Variants of a minibinder against a Clostridium EF-hand protein

The surface covered by this binder was a mostly helical patch on an EF-hand domain-containing protein from Clostridium. Aromatic, aliphatic and cysteine side chains lay beside a pair of aspartates, with the start of the target chain nearby. A 71-residue minibinder rested its second and third helices across the patch.

Target sequence: MVAFKKMWDDVSIILSNDEFKDIQIIEKYKSGFVVMDENKTHFVTKDDFVDFWCNMLCFNKVEKDQILNNEKSGLKYVYEIIKTLPYINENEGILKLTE

Starting binder sequence: GPEERRAFNAALPEAKALVKKLKKGLDLRTQKSRNILKVIDFFEEYFKGGDLTLIMVRIFIRSLTKLANAN

The two are predicted to dock like this:
């Protein structure tokens, strides 16, 4: 089982990488980062990642469509980042931990 | 501020009490109990690390309550 701390550390490494072609990270802070999307800025926080990870632990999956219907805009950017992790599989808009 | 601090001081014992209650009822033969334990372990690791925020505590309470009430 991948611990949240490992996932968070891996995300920090990935955010310094050009592999995020669909979103642009313009600023990074200790507790979050700023995304530029369609000429608008959005603040994505570590709390958004905690929320995401709780859903993963609760249901053993996270569905993109349920994220898009969520009132918290940061979760859609969390989805796009977490799906690039080597221990995460996406299939038909659903993320799962690889066993 | 002082309002956020008071809310945190109220929420944290609620989360701890919920964790204690849920631990008493775990049956690790069930997926529900295994998922509850995973979320409890996540909360306790954050609590031990000292980086817990009011928002995180509320997320943990919501998640554990939702799991406990499932089915």
């Amino acid at each position: 089982m991948v611990a949240f701390k490992k996932m968070w550390d891996d995300v920090s490494i990935i955010l310094s990488n050009d592999e995020f072609k669909d979103i642009q990270i313009i600023e990074k802070y200790k507790s979050g980062f700023v995304v530029m999307d369609e000429n608008k800025t959005h603040f994505v926080t570590k709390d958004d990642f905690v929320d995401f990870w709780c859903n993963m632990l609760c249901f053993n999956k996270v569905e993109k469509d349920q994220i898009l219907n969520n009132e918290k805009s940061g979760l859609k950017y969390v989805y796009e980042i977490i799906k690039t992790l080597p221990y995460i599989n996406e299939n038909e808009g659903i993320l799962k931990l690889t066993e | 501020g002082p309002e956020e601090r008071r809310a945190f001081n109220a929420a944290l014992p609620e989360a701890k009490a919920l964790v204690k209650k849920l631990k008493k009822g775990l049956d690790l033969r069930t997926q529900k109990s295994r998922n509850i334990l995973k979320v409890i372990d996540f909360f306790e690791e954050y609590f031990k690390g000292g980086d817990l925020t009011l928002i995180m505590v509320r997320i943990f309470i919501r998640s554990l309550t939702k799991l406990a009430n499932a089915n």

All structures and outcomes here were computed, and none was measured in the lab. Each candidate was made from, and compared with, the best design up to that point, called the parent sequence. Edited positions always belong to the binder.

The first candidate carried Lys38Ile, replacing a second-helix lysine that lay against the target's Met1 and Leu57. The edit was predicted to weaken binding and was dropped. No reliable bound arrangement emerged. Perhaps the shorter, branched isoleucine could not reach where lysine's flexible chain did.

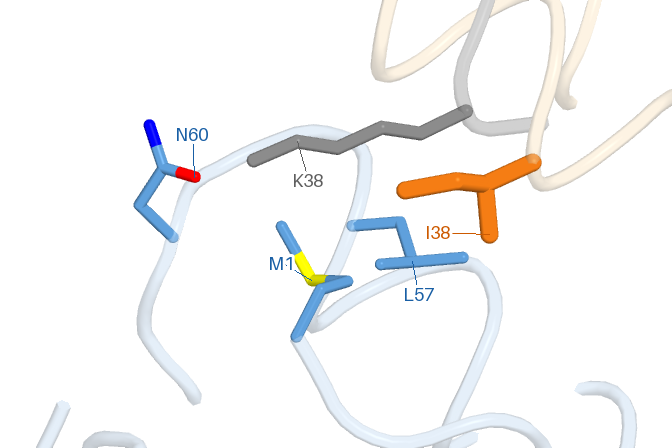
Lys38Ile, with the old side chain in gray, the new one in orange, and the target's Met1, Leu57 and Asn60 in blue. Here and below, any dashes link polar atoms that lie close in one sampled model; the discussion ignores those that don't recur across predictions.

Met56Lys changed a third-helix methionine that touched the target's Asp47 and Val50. Computed binding stayed about level, so the parent sequence stood. The lysine formed a salt bridge with Asp47 but left Val50. Binder residues Val39 and Tyr46 picked up the target's Cys58 and Val50, respectively, while binder Thr53 lost its hydrogen bond to Asp47. These gains and losses may have cancelled.

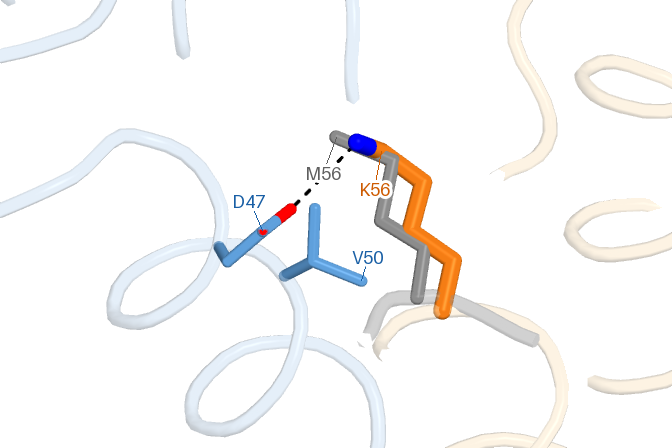
Met56Lys beside the target's Asp47 and Val50.

Ile59Asn altered a third-helix isoleucine resting on the target's Asp51 and Cys54. By the model, this candidate was far less likely to bind, and it was set aside. It could not be placed with confidence, possibly because a polar amide is costly to bury where a hydrocarbon had fitted.

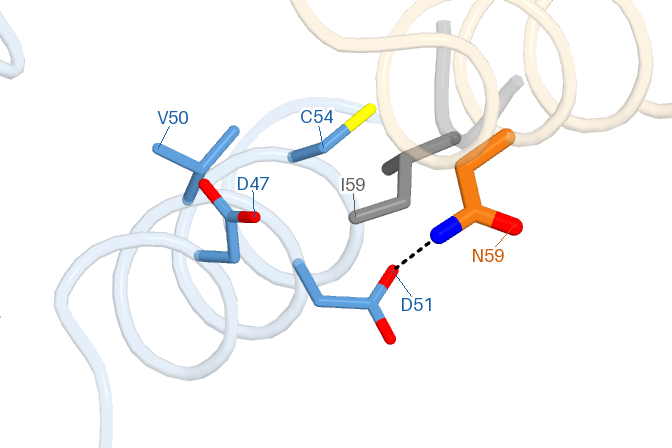
Ile59Asn with the target's Asp47, Val50, Asp51 and Cys54.

The next candidate paired Lys38Met with Met56Tyr. The lysine had touched the target's Met1 and Leu57, and the methionine its Asp47 and Val50. Computed binding fell sharply, and neither edit was kept. No dependable complex was found. The lost charge or the bulky ring could have been responsible, but their effects could not be separated.

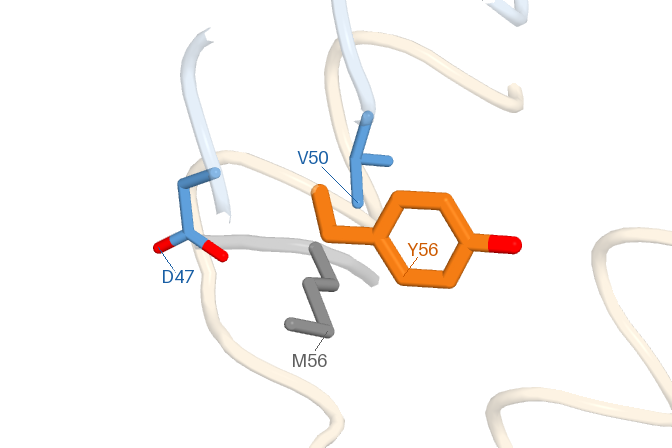
Met56Tyr near the target's Asp47 and Val50.

Asn35Val and Lys66Leu also came together. The second-helix asparagine had hydrogen-bonded to the backbone of the target's Cys58, and the third-helix lysine had leaned on its Phe59. The pair was predicted to be harmless but no help, and was not retained. Valine touched Cys58, leucine stayed on Phe59, and binder Ile59 reached the target's Val50. Nonpolar contact may have made up for the missing hydrogen bond.

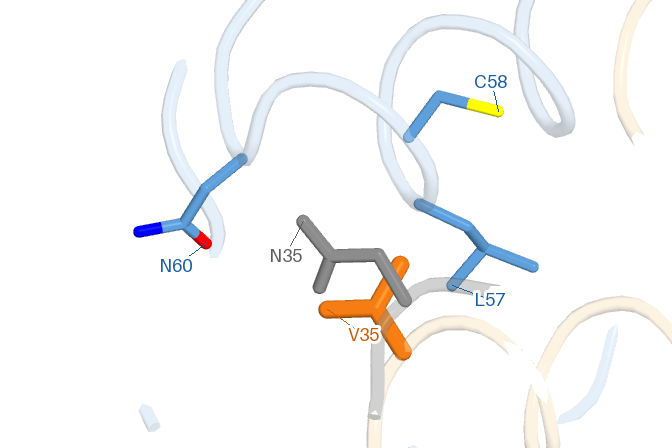
Asn35Val alongside the target's Leu57, Cys58 and Asn60.

Phe42Asn replaced a second-helix ring nestled among the target's Phe4, Val50, Trp53, Cys54 and Leu57. It was predicted to be very harmful and was discarded. The model gave no trustworthy placement. A small polar side chain probably could not fill this hydrophobic site.

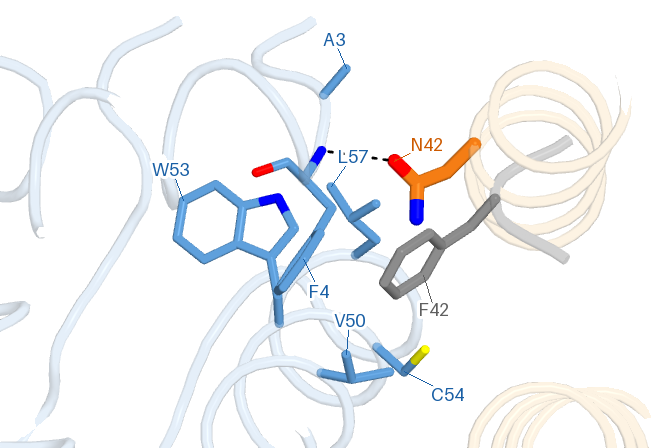
Phe42Asn among target residues including Phe4, Val50, Trp53, Cys54 and Leu57.

Ser63Met lengthened a third-helix side chain that only grazed the target's Cys54 and Cys58. Computed binding went down, so serine stayed. Methionine reached both cysteines and the target's Asn55, but binder Ile59 came off Cys54 and binder Thr53 lost its hydrogen bond to the target's Asp47. The added bulk may have nudged the helix out of place.

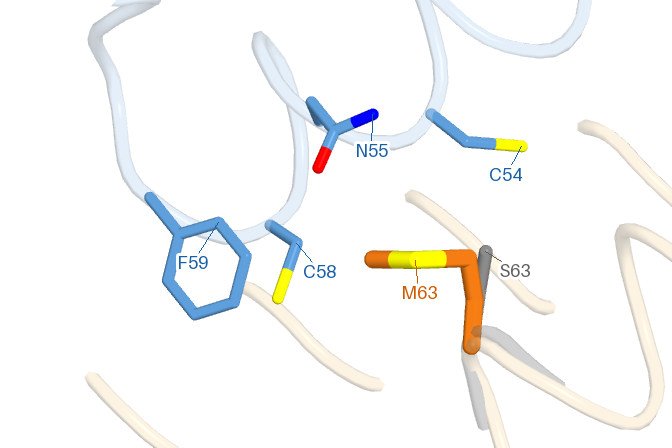
Ser63Met with the target's Cys54, Asn55, Cys58 and Phe59.

Lys66Met changed the lysine lying on the target's Phe59. It was predicted to strengthen binding and entered the parent sequence. Methionine kept Phe59 and added the neighbouring Cys58. A long, flexible, uncharged chain seemed to suit this spot, whereas the earlier leucine, tried with another edit, had touched only Phe59.

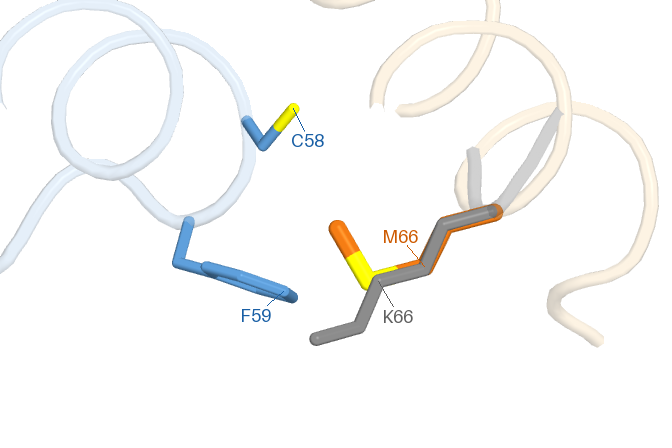
Lys66Met beside the target's Cys58 and Phe59.

Ile59Asn was then applied to this new parent sequence, where the isoleucine still met the target's Asp51 and Cys54. Predicted binding dropped steeply again, and the edit was left out. As before, no convincing complex formed, suggesting that Met66 could not compensate for a polar residue here.

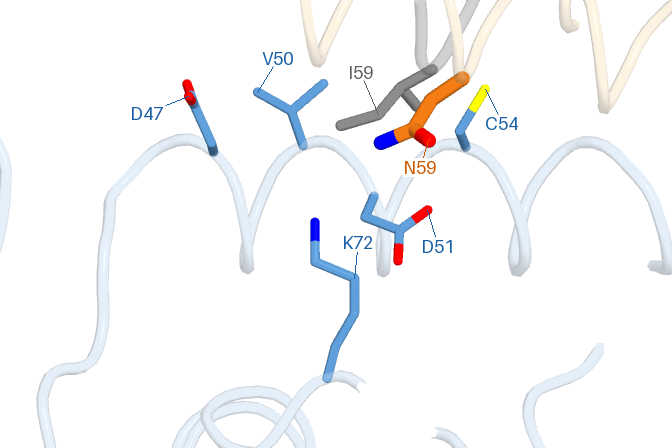
Ile59Asn near the target's Asp47, Val50, Asp51, Cys54 and Lys72.

Phe42Arg put arginine in place of the ring contacting the target's Phe4, Val50, Trp53, Cys54 and Leu57. The model rated the candidate much less likely to bind, and phenylalanine remained. The bound position was uncertain. Arginine is large, but its charge was probably poorly tolerated among nonpolar neighbours.

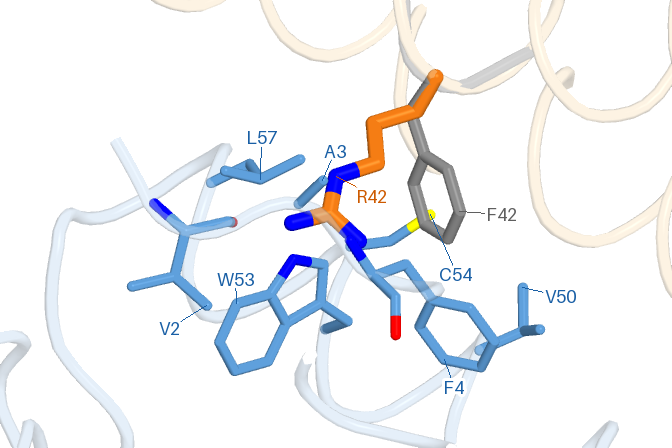
Phe42Arg laid onto the earlier design's pose, with target residues including Phe4, Val50, Trp53, Cys54 and Leu57.

Ser33Gly and Leu37Gln changed two second-helix residues that had no lasting contact with the target. Computed binding went up, and both were carried forward. Neither new residue steadily touched the target either, so contacts did not explain the gain. An effect on the binder's own fold was possible, but neither edit could be credited alone.

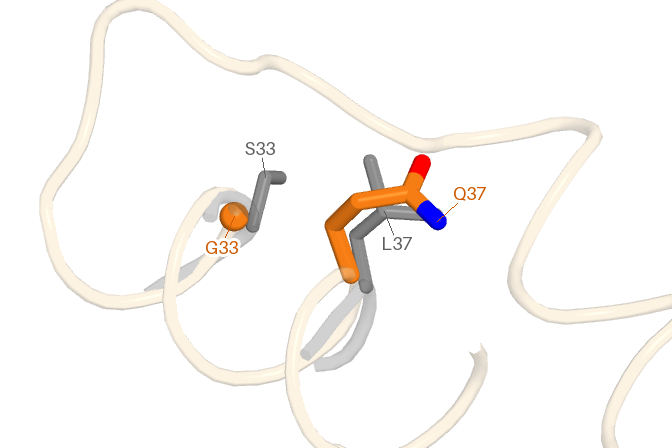
Ser33Gly and Leu37Gln, with no target residue near enough to draw.

Asn35Met was combined with Ile59Glu. The asparagine had touched the target's Cys58 and hydrogen-bonded to its backbone, while the isoleucine now covered the target's Val50, Asp51 and Cys54. The pair was predicted to weaken binding greatly and was rejected. No clear binding mode resulted. Glutamate beside Asp51 could have caused repulsion, in keeping with the poor showing of polar asparagine at 59, though Asn35Met may have contributed.

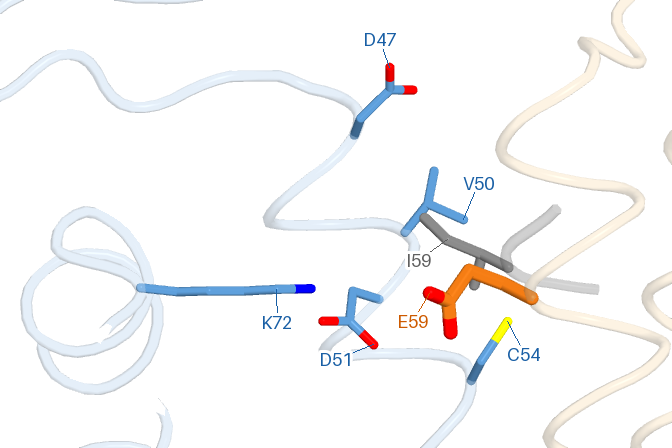
Ile59Glu with the target's Asp47, Val50, Asp51, Cys54 and Lys72.

Met56Ser shortened the methionine, which by then lay against the target's Lys46 and Val50. This edit was predicted to be helpful and joined the parent sequence. Serine only brushed the target's Asp47 and Val50, but binder Tyr46 and Phe60 both gained contact with Val50. A small residue may have let those rings settle closer, which would fit the lack of benefit from lysine and from the pair containing tyrosine.

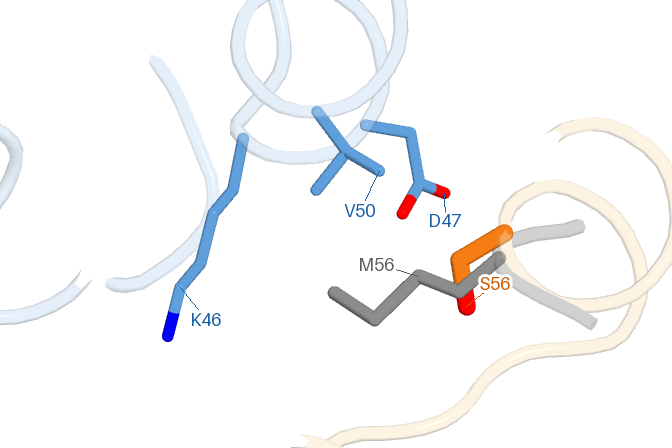
Met56Ser beside the target's Lys46, Asp47 and Val50.

Phe42Leu came with Asp51Trp. The phenylalanine had spanned the target's Phe4, Val50, Trp53, Cys54 and Leu57, and the binder's own Asp51, in a loop, had just skimmed the target's Lys46. Computed binding went far down, and both edits were dropped. Leucine missed Val50 and Cys54, and binder Ile59 also lost Val50. Tryptophan reached the target's Phe4, Lys5 and Lys46, and binder Tyr46 gained a hydrogen bond to the target's Asp47. New contacts at the rim apparently could not offset looser central packing, although neither edit was tested alone.

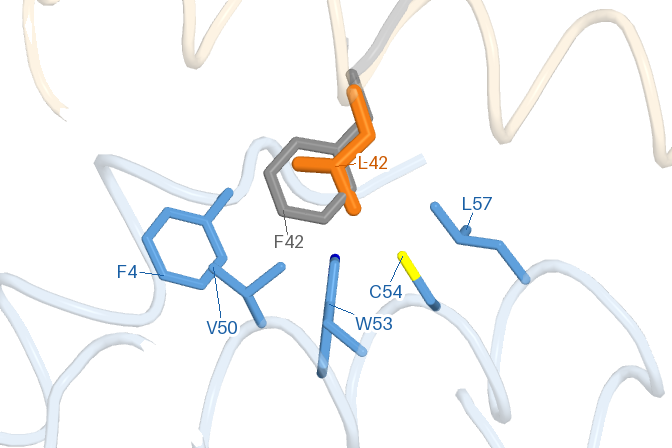
Phe42Leu among the target's Phe4, Val50, Trp53, Cys54 and Leu57.

Ile55Leu swapped a third-helix residue touching the target's Asp47 for its isomer. Predicted binding hardly moved, and isoleucine stayed. Leucine made the same contact, so the exact branching seemed to matter little.

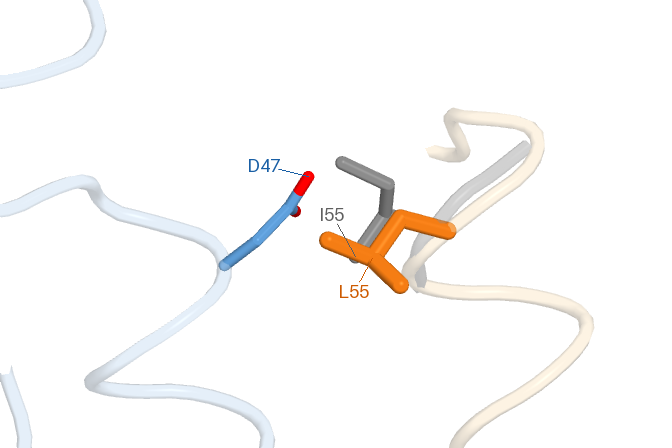
Ile55Leu next to the target's Asp47.

Ile55Thr and Leu67Val altered third-helix residues lying on the target's Asp47 and Cys58, respectively. By the model, the candidate was about as likely to bind as the parent sequence, which was kept. Both new residues held those contacts, while binder Ile59 gained Asp47 and binder Met66 lost Cys58. These small shifts may have balanced out.

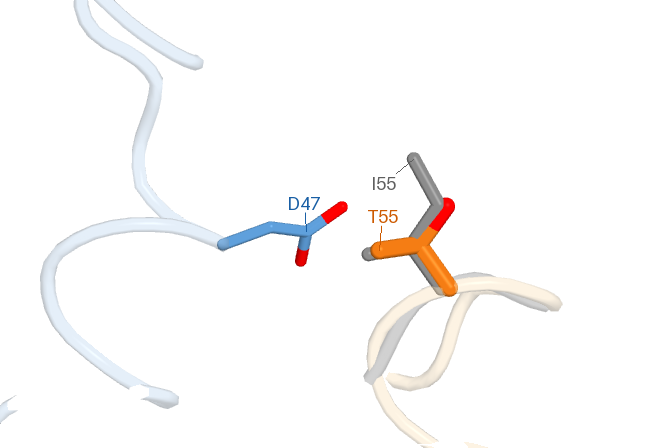
Ile55Thr next to the target's Asp47.

The best design overall carried Ser33Gly, Leu37Gln, Met56Ser and Lys66Met. It was predicted to be far more likely to bind than the starting sequence, and its interface was modelled with confidence.

Final binder sequence: GPEERRAFNAALPEAKALVKKLKKGLDLRTQKGRNIQKVIDFFEEYFKGGDLTLISVRIFIRSLTMLANAN

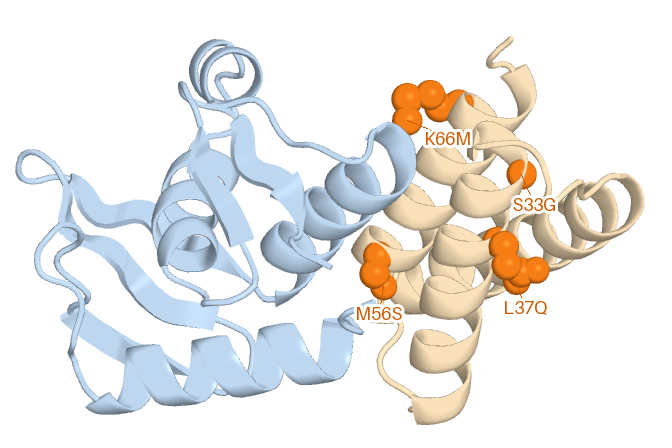
The whole final complex, with the target in pale blue, the binder in pale orange, and side chains that differ from the start as orange spheres.

For this target, the predictions favored a hydrophobic centre: binder Phe42 among the target's Phe4, Val50, Trp53, Cys54 and Leu57, and binder Ile59 over its Val50, Asp51 and Cys54, supported by the binder's Tyr46 and Phe60. Around that centre they preferred lysine at 38, small serines at 56 and 63, and methionine at 66, reaching the target's Cys58 and Phe59. Binder Thr53 and Arg62, never edited, supplied polar partners for the target's Asp47 and Asp51. Gly33 and Gln37 were favored as a pair without steady target contact, and positions 55 and 67 appeared tolerant of modest changes. The predictions argued against polar or charged residues at 42 and 59, isoleucine at 38, methionine's bulk at 63, and probably a smaller aliphatic side chain in place of the ring at 42.